User: The target is an ATP-binding protein: MRLFDGPLDLSWRHCATTSDFLADLFALRFQSSRNDYMEVRHSIGYLVNELIENAVKFRAPGEIVIEASMDSECFKLKVSNDVDGENASEFQSLLADITVGDPKDLLIQRIEANAANPDMTGSGLGLLTLMSDYGARLAWIFSPADESDRICLETYASIPISQTHN

The starting nanobody, numbered sequentially, is: QVQLVESGGGLVQAGGSLRLSCAASGSTVSRYNMGWYRQAPGKQRELVAVIYTLGTTAYADSVEGRSTISSDNAKNTVYLQLSSLKPEDTAVYYCNALRAFGAPLDWPESYWGQGTQVTVSS

The two are predicted to dock like this:
Amino acid sequence: MRLFDGPLDLSWRHCATTSDFLADLFALRFQSSRNDYMEVRHSIGYLVNELIENAVKFRAPGEIVIEASMDSECFKLKVSNDVDGENASEFQSLLADITVGDPKDLLIQRIEANAANPDMTGSGLGLLTLMSDYGARLAWIFSPADESDRICLETYASIPISQTHN
Amino acid sequence: QVQLVESGGGLVQAGGSLRLSCAASGSTVSRYNMGWYRQAPGKQRELVAVIYTLGTTAYADSVEGRSTISSDNAKNTVYLQLSSLKPEDTAVYYCNALRAFGAPLDWPESYWGQGTQVTVSS
Repeated sequence: MRLFDGPLDLSWRHCATTSDFLADLFALRFQSSRNDYMEVRHSIGYLVNELIENAVKFRAPGEIVIEASMDSECFKLKVSNDVDGENASEFQSLLADITVGDPKDLLIQRIEANAANPDMTGSGLGLLTLMSDYGARLAWIFSPADESDRICLETYASIPISQTHN
Repeated sequence: QVQLVESGGGLVQAGGSLRLSCAASGSTVSRYNMGWYRQAPGKQRELVAVIYTLGTTAYADSVEGRSTISSDNAKNTVYLQLSSLKPEDTAVYYCNALRAFGAPLDWPESYWGQGTQVTVSS
């Protein structure tokens, strides 16, 4: 799936529509169990929405490429987008803060910090929630381009989908 | 594939300073998150400092304020400057190159040096 800045710029509504589509599409595998369907749909929807929102928030002009797949154990998502150098540096600072240590402890600390300073970005809370509460494994690769202030960002994610067969 | 060679370790008096070097070959250091880790006898390997691909740095609390990580892309080398050394800093120091932030999903591109011994006498 490819998303573009057309004549109408990408918005939060486009993120929600995309996440709902992918959540519905991949949760169909579990349609024989209402509880499993609802849990998988929620988890995929939250993951996709959070990662696409980050891609839209930090994007440079260009397309956002979304690759989704599911096997018997995991739902996997890859989001690729370009980021300008300033936004890339800001996001690397966030990642430095949230990828070292226990995600649950970091989530609590970040909730308290955001309450004290409303100017902080909210993207760290969603990523920490994914890691602490959804069992998400998240990875980010930055590939600097020569002679430009553009950075290619690849975001990889997986969440477990086979832990509940009750 | 990346090879990493640490140097600059040795015996130093408490309160002294030391500069560790990590020379890389096979790829450029600018493509990796470059880190220094240490392992004291009987302890787990722990992060000391990291320099990320876009220049952001992070330090363990135990060395913050008395360590500096830097890179020289022309020499393809990463440095760790340690000052105000304490006996607790005695460990084998390892250089690491890691392609990604976060938890690896599959085969993360990660490389380690063989380590250099730092011994701080009181």

Advisor: The structures and binding effects here are predictions, so experiments might show otherwise.

User: True or false: the T56P/L98N/P104G/L105Y candidate would outperform the starting design.

Advisor: True, it is predicted to bind better, and it becomes the baseline. Binder Leu105 rests only on target Arg137, whereas Tyr105 also covers Leu138, Ala139, Tyr156 and Ala157, a strand surface that plausibly suits a broad ring. Binder Pro56 sits against the target's helical Gln92 and Ser93, where threonine just grazes Ser93. Binder Gly104 loses proline's backbone hydrogen bond to Arg137, and position 98 stays out of steady contact. No single change can take the credit.

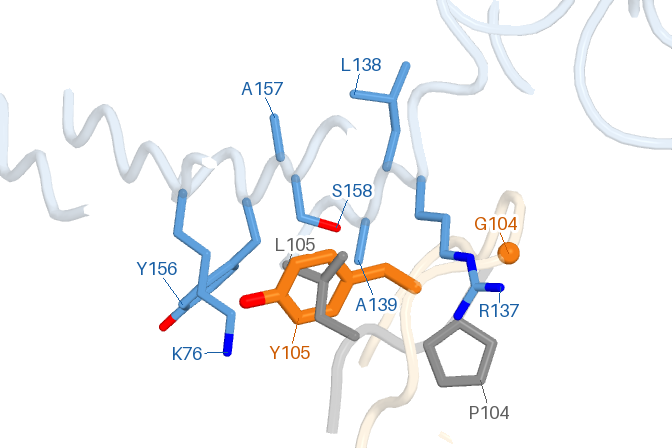
L105Y and P104G beside target Arg137 to Ala139 and Tyr156, with old side chains gray, new ones orange and target residues blue. Each close-up shows one of several predicted models, with close polar atoms joined by dashes; the discussion ignores those that don't recur across predictions.

User: What's the effect of Y52A/Y105H on binding?

Advisor: Negative, and strongly so in the prediction. The candidate has no reliable placement, so its contacts are unknown. It removes the binder tyrosines touching target Ala96 and the strands, which may weaken both patches at once.

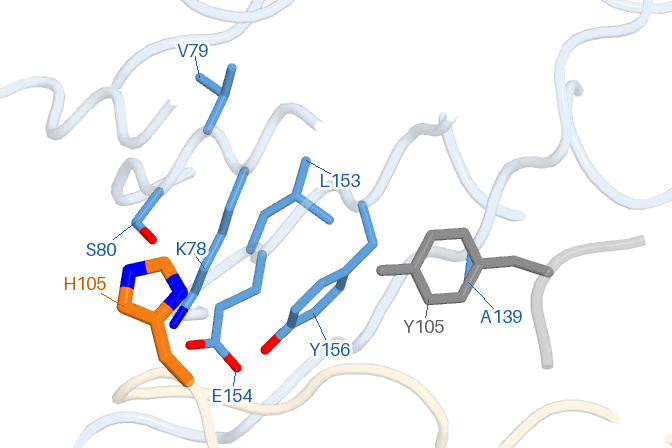
Y105H laid onto the baseline pose, near target Ala139, Glu154 and Tyr156.

User: If you tried L54I/Y105I, what outcome would you anticipate?

Advisor: A steep decline in predicted binding. Binder Ile54 keeps the backbone hydrogen bond to target Gln92 but loses Ala88, and Ile105 holds none of tyrosine's strand contacts. Binder Trp107 also leaves target Ile141. A new salt bridge from binder Asp106 to target Arg137 apparently cannot replace that packing.

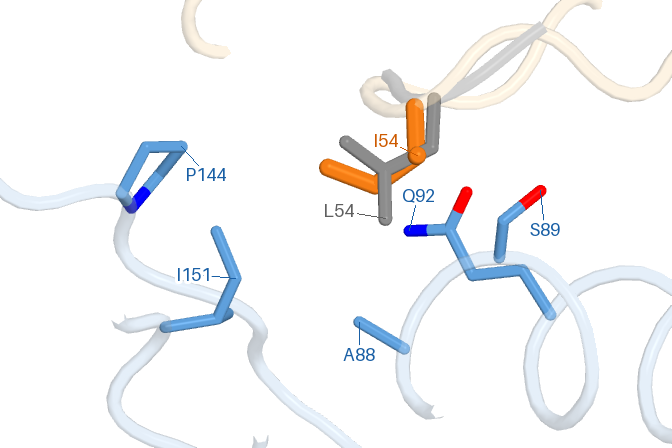
L54I beside target Ala88, Ser89 and Gln92.

User: Can the Y52L/G102S candidate out-bind the baseline?

Advisor: Yes, it is predicted to, and it becomes the baseline. Binder Leu52 leans on target Gln92, where tyrosine leans on Ala96, and Ser102, like glycine, only brushes the target. Binder Ala58 and Ala100 gain target Ala96 and Ile141 respectively, while binder Phe101 trades Gln92 and Phe142 for Thr99. The smaller leucine may let its neighbors settle closer, though neither change is tested alone.

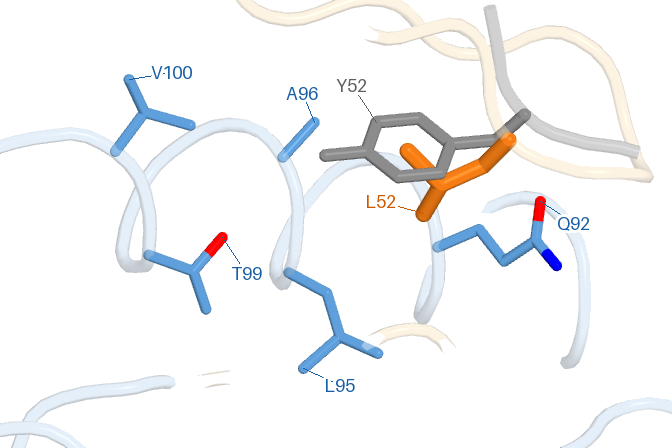
Y52L beside target Gln92, Leu95 and Ala96.

User: Does the binder bind better with L52Y/A58T/S102D/Y105D?

Advisor: No, it is predicted to be much worse. Binder Asp105 forms a salt bridge with target Arg137 but abandons the rest of tyrosine's patch. Binder Tyr52 returns to target Ala96, Thr58 loosens alanine's contact with target Ala96 and Val100, and binder position 102 remains peripheral. One charge pair seems a poor exchange for broad packing.

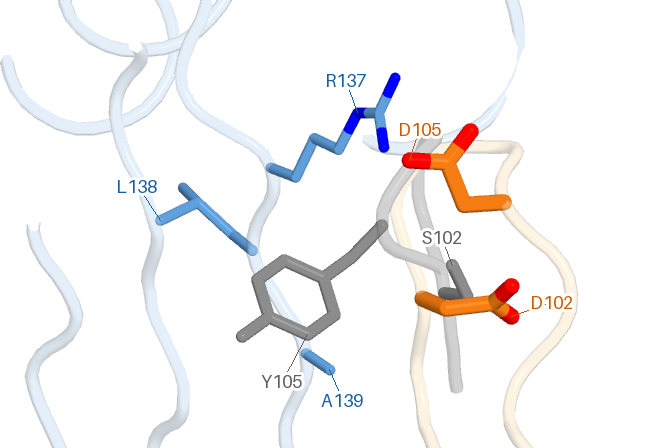
Y105D and S102D near target Arg137 to Ala139, with the old binder laid onto the new pose.

User: Explain what P56N/W107M does to binding.

Advisor: It severely impairs predicted binding. Binder Asn56 replaces proline's packing with hydrogen bonds to target Ser89 and Ser93, and Met107 only skims target Ile141 and Tyr156, where tryptophan rests firmly. The binder shifts, its Leu47 and Ala58 losing contact around target Val100. The new hydrogen bonds may come at the expense of the overall fit.

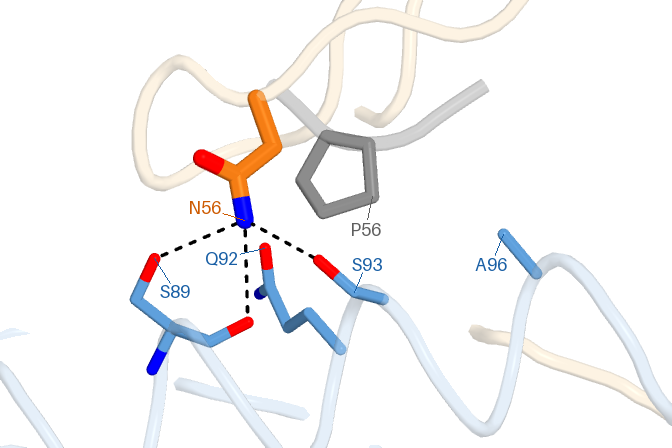
P56N beside target Ser89, Gln92 and Ser93.

User: True or false: L52I/A58Q/G104Y/Y105D would outperform the baseline.

Advisor: False, it is expected to underperform badly. Binder Tyr104 reaches target Arg137 and hydrogen-bonds to the Ala136 backbone, but binder Asp105 has no lasting partner. Binder Ile52 stays on target Gln92, while Gln58 moves from target Ala96 and Val100 to Ser93. The pose shifts, and binder Leu54 loses its backbone bond to Gln92. A tyrosine next door does not appear to substitute for Tyr105 here.

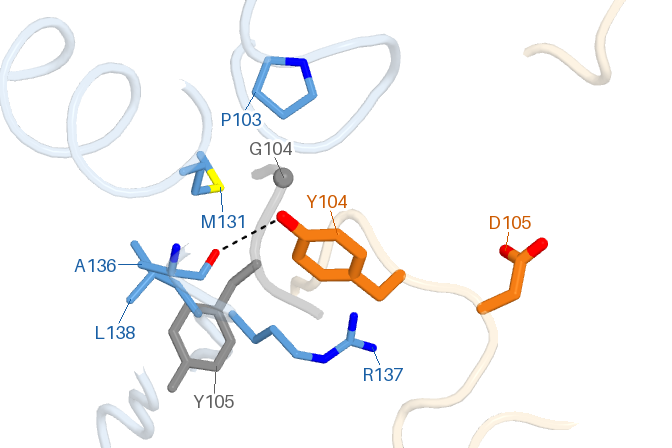
Y105D and G104Y near target Ala136 and Arg137, with the old binder laid onto the new pose.

User: What's the effect of L52N/A103Y?

Advisor: Negative, by a wide predicted margin. Binder Asn52 barely reaches target Gln92, which leucine presses against. Binder Tyr103 keeps the backbone pairing with target Leu138, but contacts target Pro103 and Met131 instead of Thr99 and Trp140. Polarity at 52, bulk at 103 or both could be responsible.

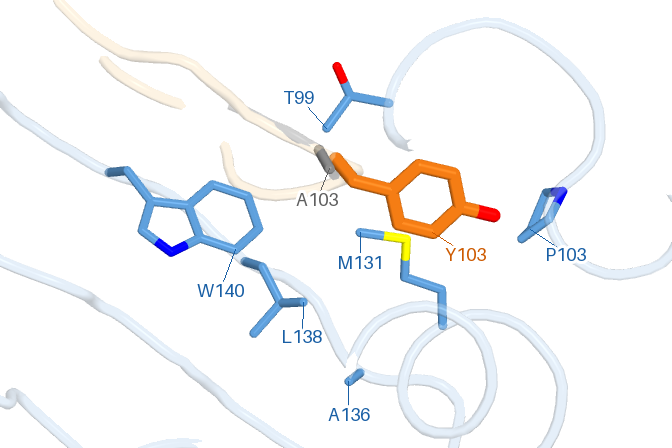
A103Y among target Thr99, Pro103, Met131 and Trp140.

User: What would you anticipate from T53H/L54K/G55R/A100F?

Advisor: A large predicted decline, with no dependable pose. In the baseline, binder Thr53 and the Leu54 backbone both hydrogen-bond to target Gln92, with Gly55 close by, and binder Ala100 meets target Ile141. Larger side chains, some positively charged, may not fit these spots.

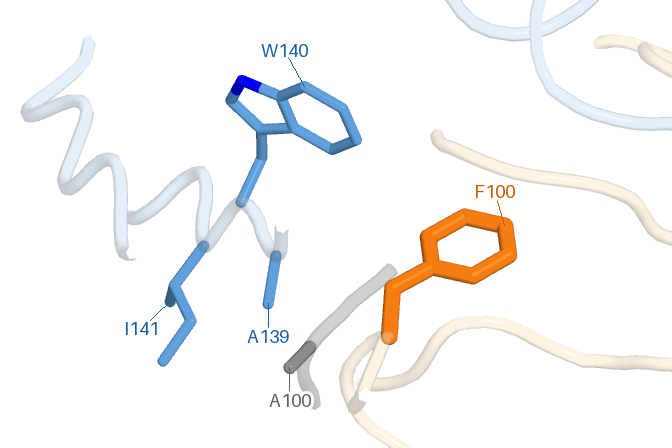
A100F laid onto the baseline pose, beside target Ala139 to Ile141.

User: Can P56L/A100K out-bind the baseline?

Advisor: No, it is predicted to fall far short, and its placement is too uncertain to give contacts. Losing binder Pro56 may relax the loop against target Gln92 and Ser93, while binder Lys100 would put a long, charged chain beside the target's nonpolar Ile141.

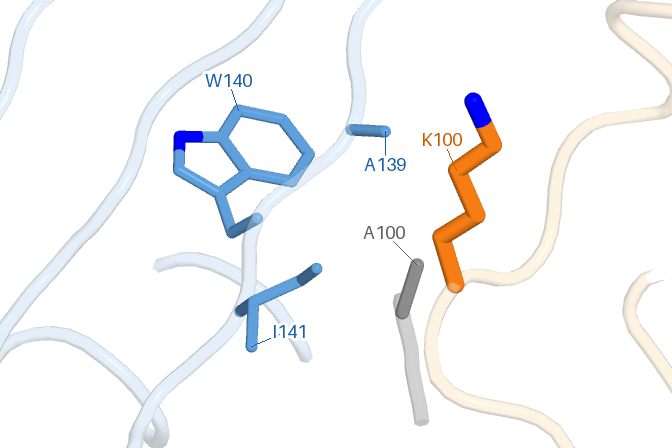
A100K laid onto the baseline pose, beside target Ala139 to Ile141.

User: Does the binder bind better with A58G/F101I?

Advisor: Yes, predicted binding is better, and this becomes the baseline. Binder Ile101 keeps phenylalanine's contacts with target Leu95 and Trp140, including the backbone bond to Trp140, and exchanges Thr99 for Gln92 and Phe142. Binder Gly58 eases off target Ala96 and Val100, while binder Leu52 and Leu54 gain Ala96 and Ile151 respectively. A compact, branched side chain may fit well between helix and strand, though the glycine could also contribute.

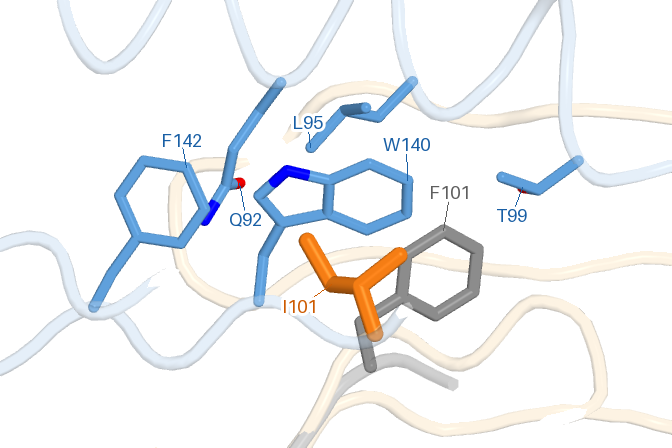
F101I among target Gln92, Leu95, Trp140 and Phe142.

User: Explain what L52I/G58M/A100Y/A103G does to binding.

Advisor: It greatly impairs modelled binding and leaves no trustworthy pose. Binder Met58 and Tyr100 add bulk where small residues face the target's helix and Ile141. Binder Gly103 may loosen the backbone that pairs with target Leu138, and Ile52 reshapes a helix contact. These explanations remain guesses.

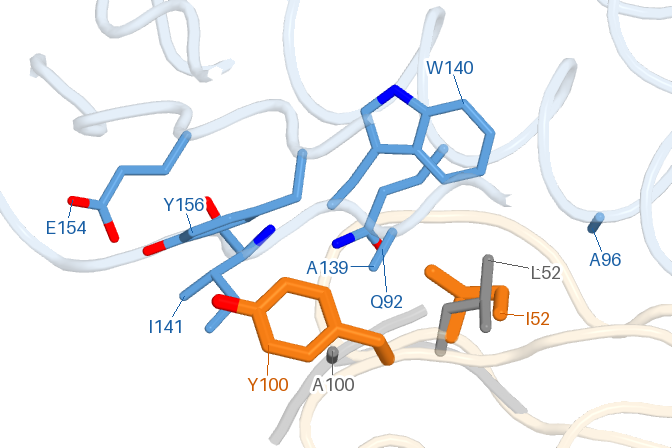
A100Y and L52I laid onto the baseline pose, near target Ile141, Gln92 and Ala96.

User: True or false: T28S/W107D would outperform the baseline.

Advisor: False, the two are predicted to tie, so the baseline stays. Binder position 28 makes no lasting contact either way. Binder Asp107 gives up tryptophan's packing on target Ile141 and Tyr156, suggesting that this contact contributes little despite the ring's size.

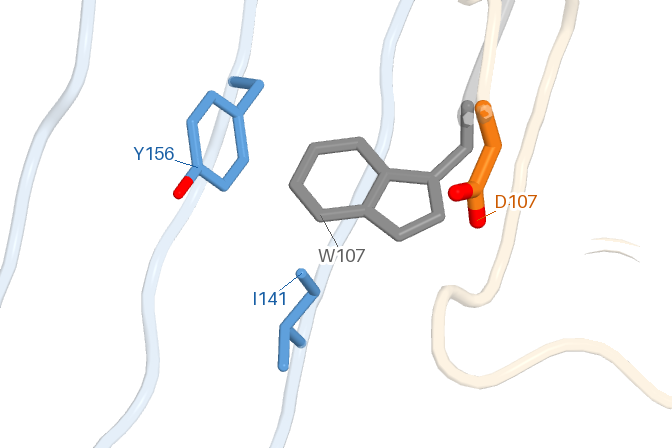
W107D beside target Ile141 and Tyr156.

User: What's the effect of I101V/Y105L?

Advisor: Neutral, by prediction, and neither change is kept. Binder Val101 loses target Gln92 and Phe142 but retains Leu95, Trp140 and the backbone bond. Binder Leu105 covers tyrosine's patch except for target Ala157. Gains elsewhere, including a hydrogen bond from binder Arg99 to the target's Phe142 backbone, may compensate. Position 105 apparently needs no ring in this setting.

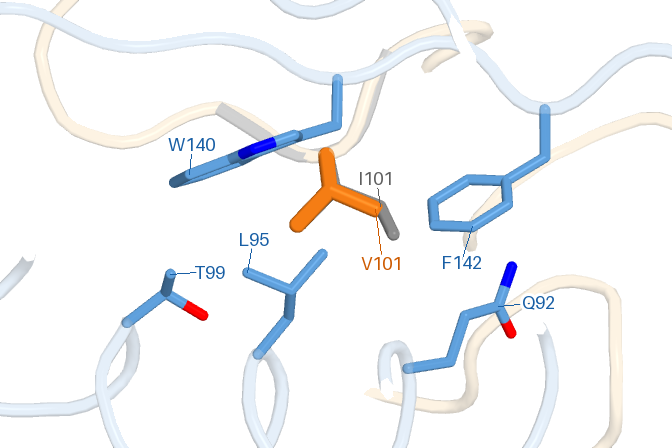
I101V among target Leu95, Trp140 and Phe142.

User: If you tried L54F/I101F, what would you expect?

Advisor: A sharp decline in predicted binding. Binder Phe101 touches the same residues as isoleucine. Binder Phe54 keeps its backbone bond to target Gln92 but leaves Ala88 and Ser89 for Phe142, and binder Leu52 loses target Ala96. Two rings near Phe142 might crowd each other, but the contacts do not clearly explain so large a drop.

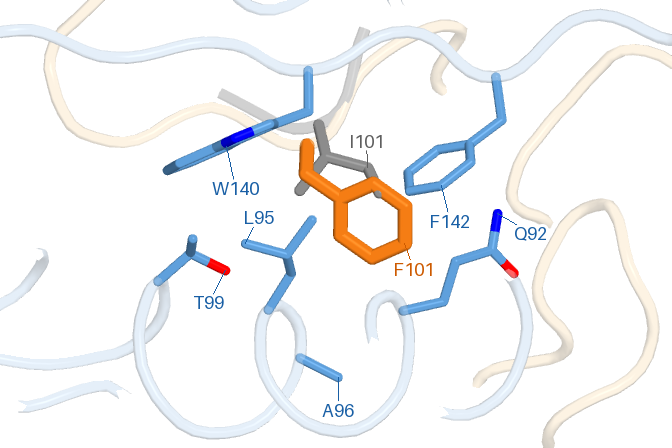
I101F among target Gln92, Leu95, Trp140 and Phe142.

User: Can P56Y/Y59F out-bind the baseline?

Advisor: No, it falls well short in the prediction. Binder Tyr56 lies on target Ser93 and Ala96, giving up proline's contact with Gln92, and binder Phe59 loses a faint touch on target Val100. Proline's compact, rigid shape may matter here, although its effect is not isolated.

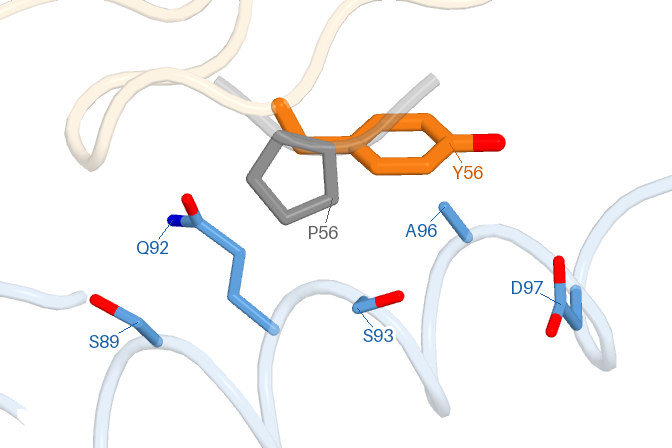
P56Y beside target Gln92, Ser93 and Ala96.

User: Which candidate is best overall, and what does this target want?

Advisor: The best carries Y52L/T56P/A58G/L98N/F101I/G102S/P104G/L105Y and is predicted to bind far better than the start, with a confidently modelled interface: QVQLVESGGGLVQAGGSLRLSCAASGSTVSRYNMGWYRQAPGKQRELVAVILTLGPTGYADSVEGRSTISSDNAKNTVYLQLSSLKPEDTAVYYCNANRAISAGYDWPESYWGQGTQVTVSS

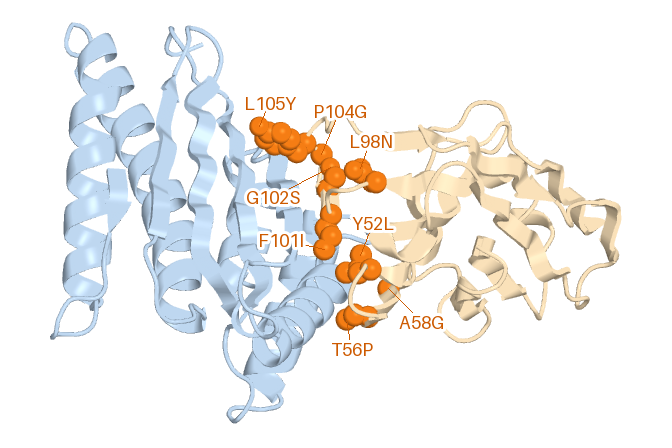
The final complex, with the target pale blue, the binder pale orange and side chains that differ from the start as orange spheres.

The predictions favor a binder that holds both the target's helix and its neighboring strands. On the helix, they favor binder Leu52, Leu54 and Pro56 in CDR2, packed around target Gln92, which takes hydrogen bonds from Thr53 and the Leu54 backbone. Binder framework residues Leu47 and Asp61 add contacts with target Val100 and Gln109.

Along the strands, binder CDR3 positions 101 and 103 pair backbone to backbone with target Trp140 and Leu138. The favored side chains are isoleucine or valine at 101, alanine at 103, and tyrosine or leucine at 105, spread over target Arg137 to Ala139 and Tyr156. Binder Trp107 appears dispensable.

Because the changes come in groups, the warnings are inferences. The predictions disfavor candidates with bulk at binder positions 58, 100 or 103, replacements for Leu54 or Pro56, or aspartate, histidine or isoleucine at 105. They also disfavor trading broad packing for a local salt bridge or hydrogen bond.